# Shaping a nanobody against GrpB

The surface this nanobody covers on glutamate-rich protein GrpB, from Bacillales, is mostly helical, with a short stretch of loop. It mixes leucines and a phenylalanine with charged and polar side chains.

Target sequence: MRRVEVKPYDEQWTLKFEDESNKLHDIFGPEIIEIHHIGSTSVNGLKAKPIIDIMPVVRDTNRIDEFNAAMILIGYELKGENGIIGRRYFQKGENNRNHHVHFYELGNPDIERHLAFRDYLRAHQDVVKKYGDLKEELSQLFPYDIASYIKGKEQLVLEIERKAVTWYKSFKNVD

Starting nanobody: QVQLQESGGGLVQPGGSLRLSCAASGTTFSGHVVGWYRQAPGKERELVASILSESNIQYAESVEGRFTISRDNVKNTLYLQMNSLKPEDTAMYYCRDFMNQSWGQGTQVTVSS

Predicted starting complex, target first:
């Protein structure tokens, strides 16, 4: 039974992303086109569970399977697609040092969805405060009930995502 | 604009009952975590009860077994049935929508002999 722990933003989260990003570059080399910090820990000022979400963009996700032994060696569990077609998902986190790695092939629309969400929040501190405060309150209401925690924030997450995608597309017309 | 309006407070003798209502406009309670807080004079506002769904309800230890929170999504109204009232339940009672971080103006409950 794990406690739902929502913490204030921690500047060390960026450093943890950078450290892990370097390991992934060493393993995958030219397979990685770009690598992004995503999710709540990538947003300055956002209260979050301390999970570092990492999104490497690659040319061919099927080639990622060739590196499974190297990923296991640095402590990852292999999750395959884990419910999202075209993803390779890895997670590491026995000691509250949780990292989640989401590999997507270049052109996958989920890349834009993740980046839009992140970039929208980075640009809208009023939304960051609202979302962070909701998560903190829900973690206090449902300290051992992750399902209720997730359900309680669901409508706000969907609202933010919808606004973020619309906002993000407005910049594509300028570029 | 989100507005929350509490009603149903009043003066009651110990052991009595009251039913509080909170009507919402400018938002819908469906899918939101909503709840009741109370604040006695000179004390901090404290959570009394919250509801996400009929299967996900939380109560403060001091009111468990005596108070019942419920919601009518058709009427967009939150309720608090308060039974076996005690003098220590005397407080201003506030409705809160956690999603909007909204408060009502409060309704006074006074329990005295």
């Amino acid at each position: 039974m794990r406690r739902v722990e929502v913490k204030p933003y921690d500047e060390q989260w960026t450093l943890k992303f950078e450290d892990e990003s370097n390991k992934l570059h060493d393993i995958f080399g030219p397979e990685i086109i770009e690598i992004h910090h995503i999710g709540s820990t990538s947003v300055n000022g956002l209260k979050a569970k301390p999970i570092i979400d990492i999104m490497p963009v690659v040319r061919d996700t099927n080639r990622i399977d060739e590196f499974n032994a190297a990923m296991i060696l640095i402590g990852y569990e292999l999750k395959g697609e884990n419910g999202i077609i075209g993803r390779r998902y890895f997670q590491k986190g026995e000691n509250n040092r949780n990292h989640h790695v989401h590999f997507y092939e270049l052109g996958n629309p989920d890349i834009e969805r993740h980046l839009a969400f992140r970039d929208y929040l980075r640009a809208h501190q009023d939304v960051v405060k609202k979302y962070g405060d909701l998560k903190e309150e829900l973690s206090q209401l449902f300290p051992y009930d992750i399902a209720s925690y997730i359900k309680g924030k669901e409508q706000l997450v969907l609202e933010i995502e919808r606004k973020a995608v619309t906002w993000y597309k407005s910049f594509k017309n300028v570029d | 604009q989100v507005q929350l309006q509490e009603s149903g407070g009043g003066l009651v003798q110990p052991g009595g009952s009251l039913r509080l209502s909170c009507a919402a406009s400018g938002t819908t309670f469906s899918g939101h975590v909503v709840g009741w807080y109370r604040q006695a004079p000179g004390k901090e506002r404290e959570l009394v009860a919250s509801i996400l769904s009929e299967s996900n309800i939380q109560y403060a230890e001091s009111v468990e077994g005596r108070f019942t929170i419920s919601r009518d999504n058709v009427k967009n109204t939150l309720y608090l049935q308060m039974n076996s009232l005690k003098p220590e339940d005397t407080a201003m009672y506030y409705c809160r929508d956690f999603m909007n971080q909204s408060w009502g103006q409060g309704t006074q409950v006074t329990v005295s002999s």

Every structure and every effect on binding described here comes from a computer model, not from measurement. Residues are numbered sequentially along each chain, without an antibody numbering scheme. Each variant is compared with the parent, the best design up to that point.

## 1. Gln101→Asn

What happens when Gln101→Asn shortens an amide side chain in the binder's CDR3?

Prediction: The variant binds worse. Gln101 rests against the target's Lys130 and hydrogen-bonds to its backbone. Asparagine may be too short to do the same, and the model cannot place this nanobody reliably.

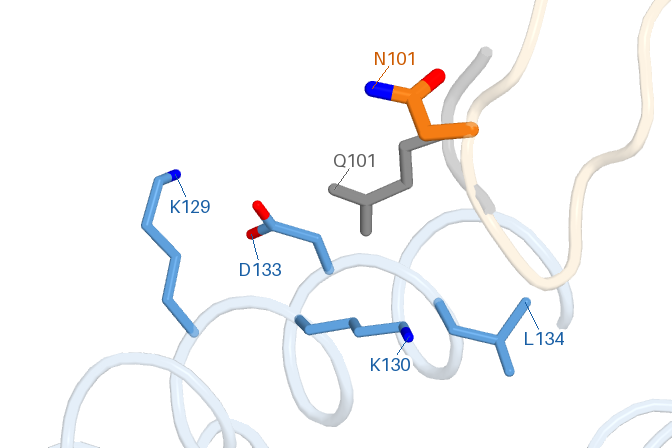
Gln101→Asn near target Lys130, Asp133 and Leu134, with the old side chain gray, the new one orange and the target's residues blue. Each close-up shows one of several predicted models, with close polar atoms joined by dashes; the text counts only contacts that most of the models share.

## 2. Ser30→Gln + Asn56→Met

How does the binder take Ser30→Gln + Asn56→Met, in CDR1 and CDR2?

Prediction: The pair underperforms in silico. In the parent, Ser30 makes a backbone hydrogen bond to target Gln155, and Asn56 hydrogen-bonds to target Ser148. Methionine is a poor substitute for that amide, but the variant's pose is uncertain and neither swap can be blamed alone.

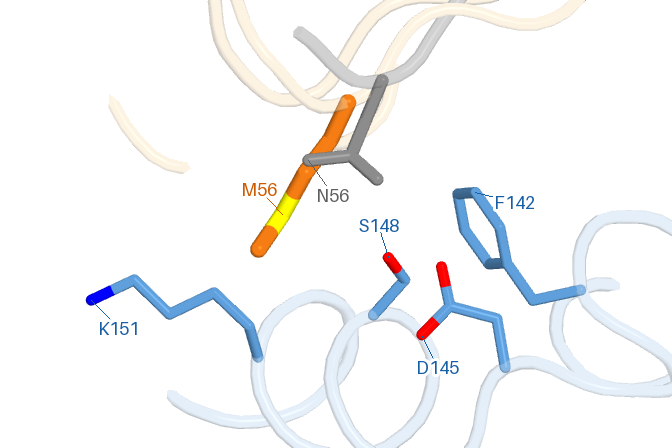
Asn56→Met near target Phe142, Asp145, Ser148 and Lys151.

## 3. Met99→Val

What does Met99→Val, a smaller hydrophobic residue in CDR3, do?

Prediction: It comes out ahead and becomes the parent. Met99 lies against target Leu134, Gln155 and Leu156, whereas valine only grazes Lys130, Leu134, Gly152 and Leu156. Binder Gln101 also leaves target Lys130 to hydrogen-bond with Glu137. Lighter contact does not explain a gain, though a compact, less flexible side chain may sit more easily here.

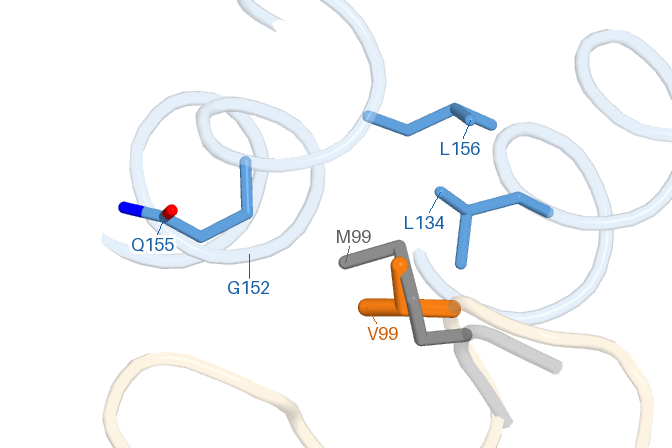
Met99→Val beside target Leu134, Gly152, Gln155 and Leu156.

## 4. His32→Lys

How does His32→Lys, which puts a positive charge in CDR1, compare?

Prediction: The effect is negative. Both residues touch target Gln155. Elsewhere, binder Leu47 gains contact with target Leu141, and binder Gln101 moves from Glu137 back to the Lys130 backbone. These shifts offer no clear cause; perhaps a ring supports the glutamine better than a flexible chain does.

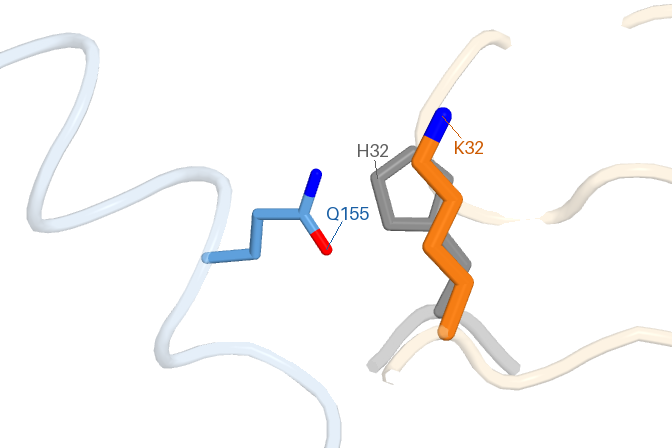
His32→Lys beside target Gln155.

## 5. Val99→Ser

What follows from Val99→Ser, making this CDR3 residue smaller and polar?

Prediction: Serine falls far behind, with no dependable binding pose. Valine's light contacts include target Leu134 and Leu156, and a hydroxyl probably makes a poor neighbour for those leucines.

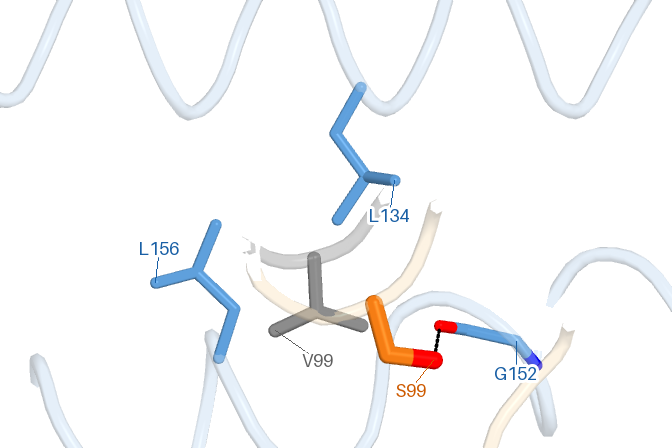
Val99→Ser near target Leu134, Gly152 and Leu156.

## 6. Val33→Thr

Does Val33→Thr, which keeps nearly the same shape in CDR1, make a difference?

Prediction: The variant is a far poorer predicted binder. Val33 sits against target Leu138 and Gly152, while the threonine version has no trustworthy placement. Only a methyl becomes a hydroxyl, which suggests a cost for burying a polar group here.

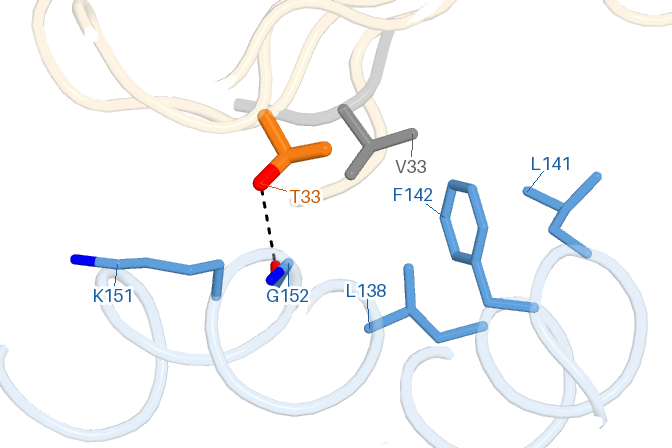
Val33→Thr near target Leu138, Leu141, Phe142 and Gly152.

## 7. Ser30→Glu + Gln58→Asn

What comes of Ser30→Glu + Gln58→Asn, in CDR1 and CDR2?

Prediction: Together they outperform the parent in silico, and both are kept. Binder position 30 has no lasting target contact before or after. Gln58 merely brushes target Leu141 and Phe142, while Asn58 hydrogen-bonds to the Leu141 backbone. The shorter amide may line up better, but the credit belongs to the pair.

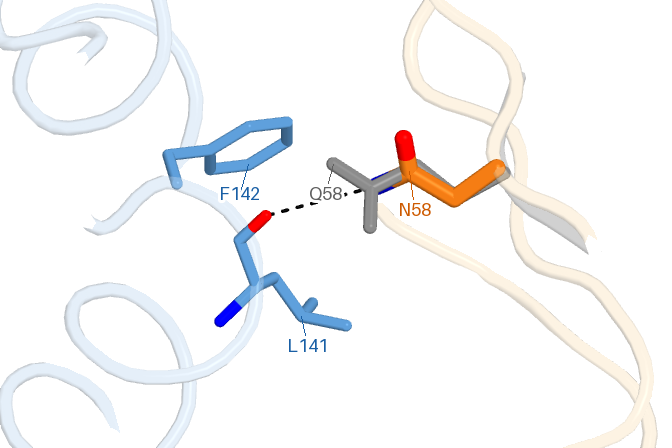
Gln58→Asn beside target Leu141 and Phe142.

## 8. Leu52→Tyr + Asn56→Asp

How does CDR2 respond to Leu52→Tyr + Asn56→Asp?

Prediction: This variant is predicted to bind far worse, and its position on the target is unresolved. Leu52 nestles against target Phe142, Ser148 and Lys151; Asn56 touches Phe142 and hydrogen-bonds to Ser148. Tyrosine could crowd the site, or aspartate could repel the target's nearby Asp145, and the two possibilities cannot be separated.

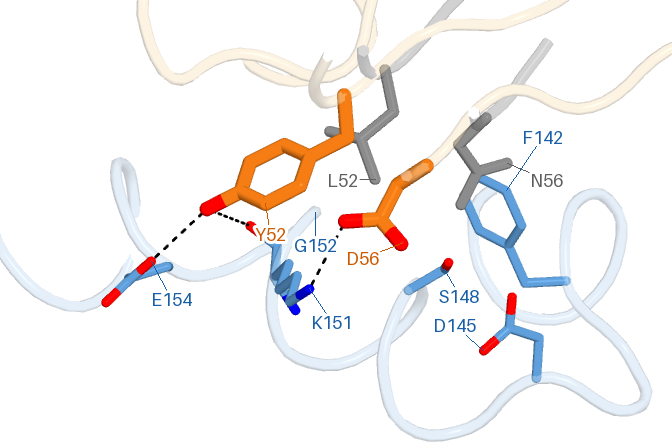
Leu52→Tyr + Asn56→Asp near target Phe142, Asp145, Ser148 and Lys151.

## 9. Val33→Trp

What about Val33→Trp, a much larger hydrophobic residue in CDR1?

Prediction: Tryptophan comes out far behind. Valine's contact with target Leu138 gives way to a complex the model is unsure of. Taken with threonine, this suggests that the position needs to be both nonpolar and small.

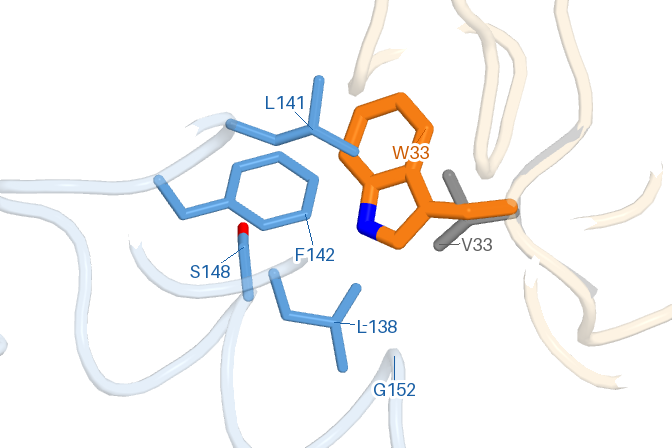
Val33→Trp, laid onto the earlier design's pose, near target Leu138, Phe142 and Gly152.

## 10. Asn56→Ser

Where does Asn56→Ser, a smaller polar residue in CDR2, leave the design?

Prediction: The effect is positive, and serine is carried forward. Like asparagine, it touches target Phe142 and hydrogen-bonds to Ser148, so it may simply do the same job with less bulk. Binder Gln101 also returns from target Glu137 to Lys130, but a similar shift accompanies the unfavorable His32→Lys, so that alone is no explanation.

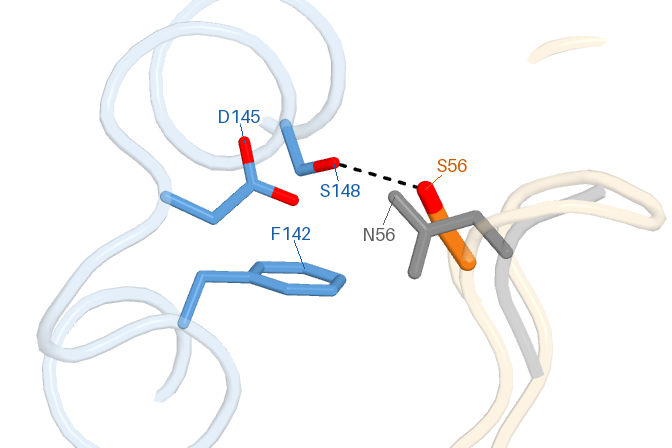
Asn56→Ser beside target Phe142, Asp145 and Ser148.

## 11. Ser56→Ile

And if Ser56→Ile makes the same position hydrophobic?

Prediction: Isoleucine underperforms in silico. It contacts target Phe142 and Ser148 but cannot supply serine's hydrogen bond, and binder Gln101 trades its bond to the Lys130 backbone for one to Glu137. The target's Ser148 appears to prefer a polar partner.

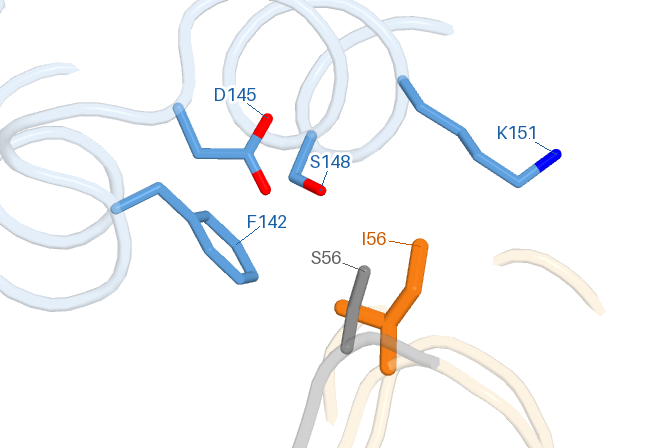
Ser56→Ile beside target Phe142, Ser148 and Lys151.

## 12. Val99→Ser

How does Val99→Ser in CDR3 fare in the current parent?

Prediction: Again it is a far poorer predicted binder. Val99 now rests on target Leu156, and with serine the docking becomes uncertain. The same result in two backgrounds strengthens the case for a nonpolar residue here.

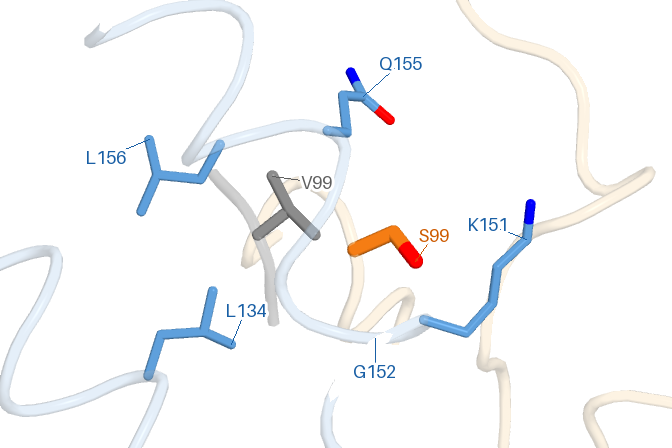
Val99→Ser near target Leu134, Gln155 and Leu156.

## 13. Phe98→Lys

What does Phe98→Lys do by exchanging a CDR3 ring for a charge?

Prediction: The effect is strongly negative. Phe98 lies across target Glu137 and Leu141. Lysine might seem a natural partner for the glutamate, yet no convincing pose emerges. Binder Arg96 already pairs with that charge, and the ring's cover over Leu141 probably matters more.

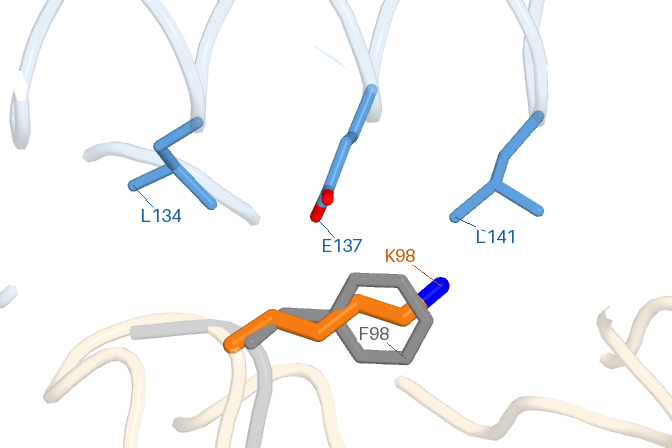
Phe98→Lys near target Leu134, Glu137 and Leu141.

## 14. His32→Ser + Leu52→Met

What is the result of His32→Ser + Leu52→Met, in CDR1 and CDR2?

Prediction: The pair comes out behind. Ser32 hardly reaches target Gln155, which histidine leans on. Met52 keeps leucine's contacts with target Phe142, Ser148 and Lys151 but loses Gly152, and binder Val99 shifts from target Leu156 to Gln155. A looser fit at either swapped position could be responsible.

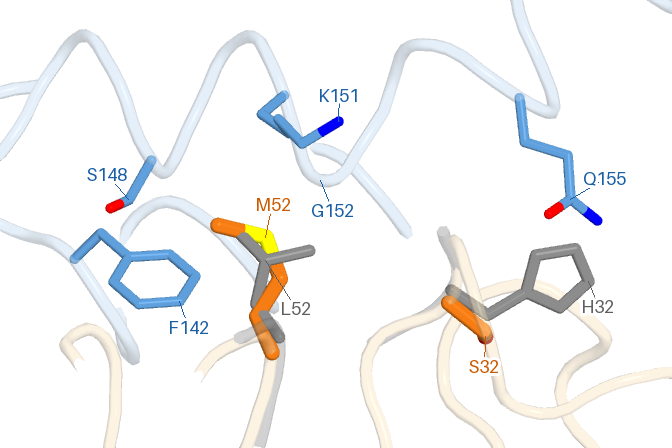
His32→Ser + Leu52→Met near target Phe142, Ser148, Lys151, Gly152 and Gln155.

## 15. Val99→Met

How does Val99→Met, restoring the original CDR3 residue, compare now?

Prediction: Methionine is predicted to bind worse, so valine stays. Met99 reaches target Gln155 as well as Leu156, and binder Glu30 gains a backbone hydrogen bond to Gln155. However, binder His32 loses touch with Gln155, and binder Ser56 with Phe142. The longer side chain may nudge the other loops out of place.

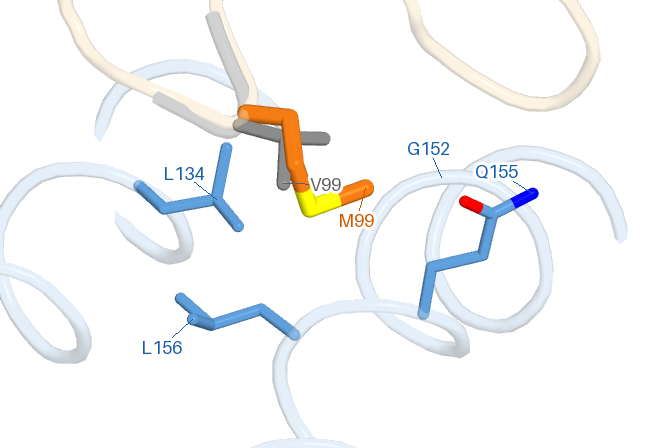
Val99→Met beside target Leu134, Gly152, Gln155 and Leu156.

## What this target wants

The best design carries Ser30→Glu + Asn56→Ser + Gln58→Asn + Met99→Val. It is predicted to bind far better than the starting nanobody, and its interface is modelled with confidence.

Final nanobody: QVQLQESGGGLVQPGGSLRLSCAASGTTFEGHVVGWYRQAPGKERELVASILSESSINYAESVEGRFTISRDNVKNTLYLQMNSLKPEDTAMYYCRDFVNQSWGQGTQVTVSS

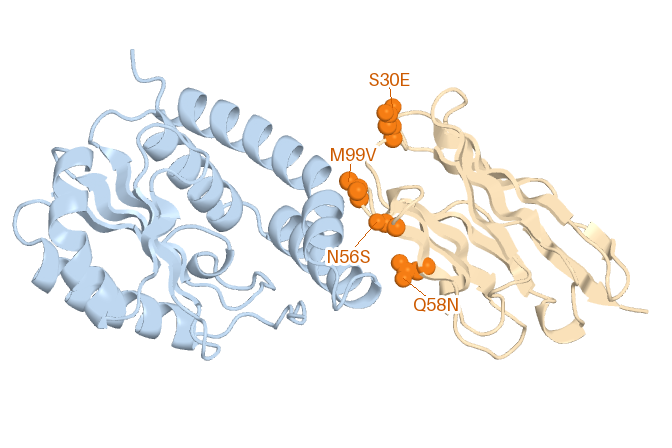
The whole final complex, with the target pale blue, the binder pale orange and the side chains that differ from the start as orange spheres.

The predictions favor a closely fitted nonpolar centre: binder Val33 on target Leu138, Phe98 over Glu137 and Leu141, and Val99 on Leu156. Binder Leu52 adds contact with target Phe142, Ser148, Lys151 and Gly152, although its replacements are tested only alongside other swaps.

Around that centre, they favor a small hydrogen-bonding residue at binder position 56 for target Ser148, histidine at 32 against Gln155, and the reach of glutamine at 101 toward Lys130. Binder Arg96 forms a salt bridge with target Glu137, but is never varied. Glu30 and Asn58 help as a pair, though neither is among the final model's main contacts.

The choices to avoid, by these predictions, are a hydroxyl at binder position 33 or 99, a bulky ring at 33, lysine at 32 or 98, and a hydrophobic residue at 56. At position 99, compact valine is favored over methionine even though methionine packs against the target more fully.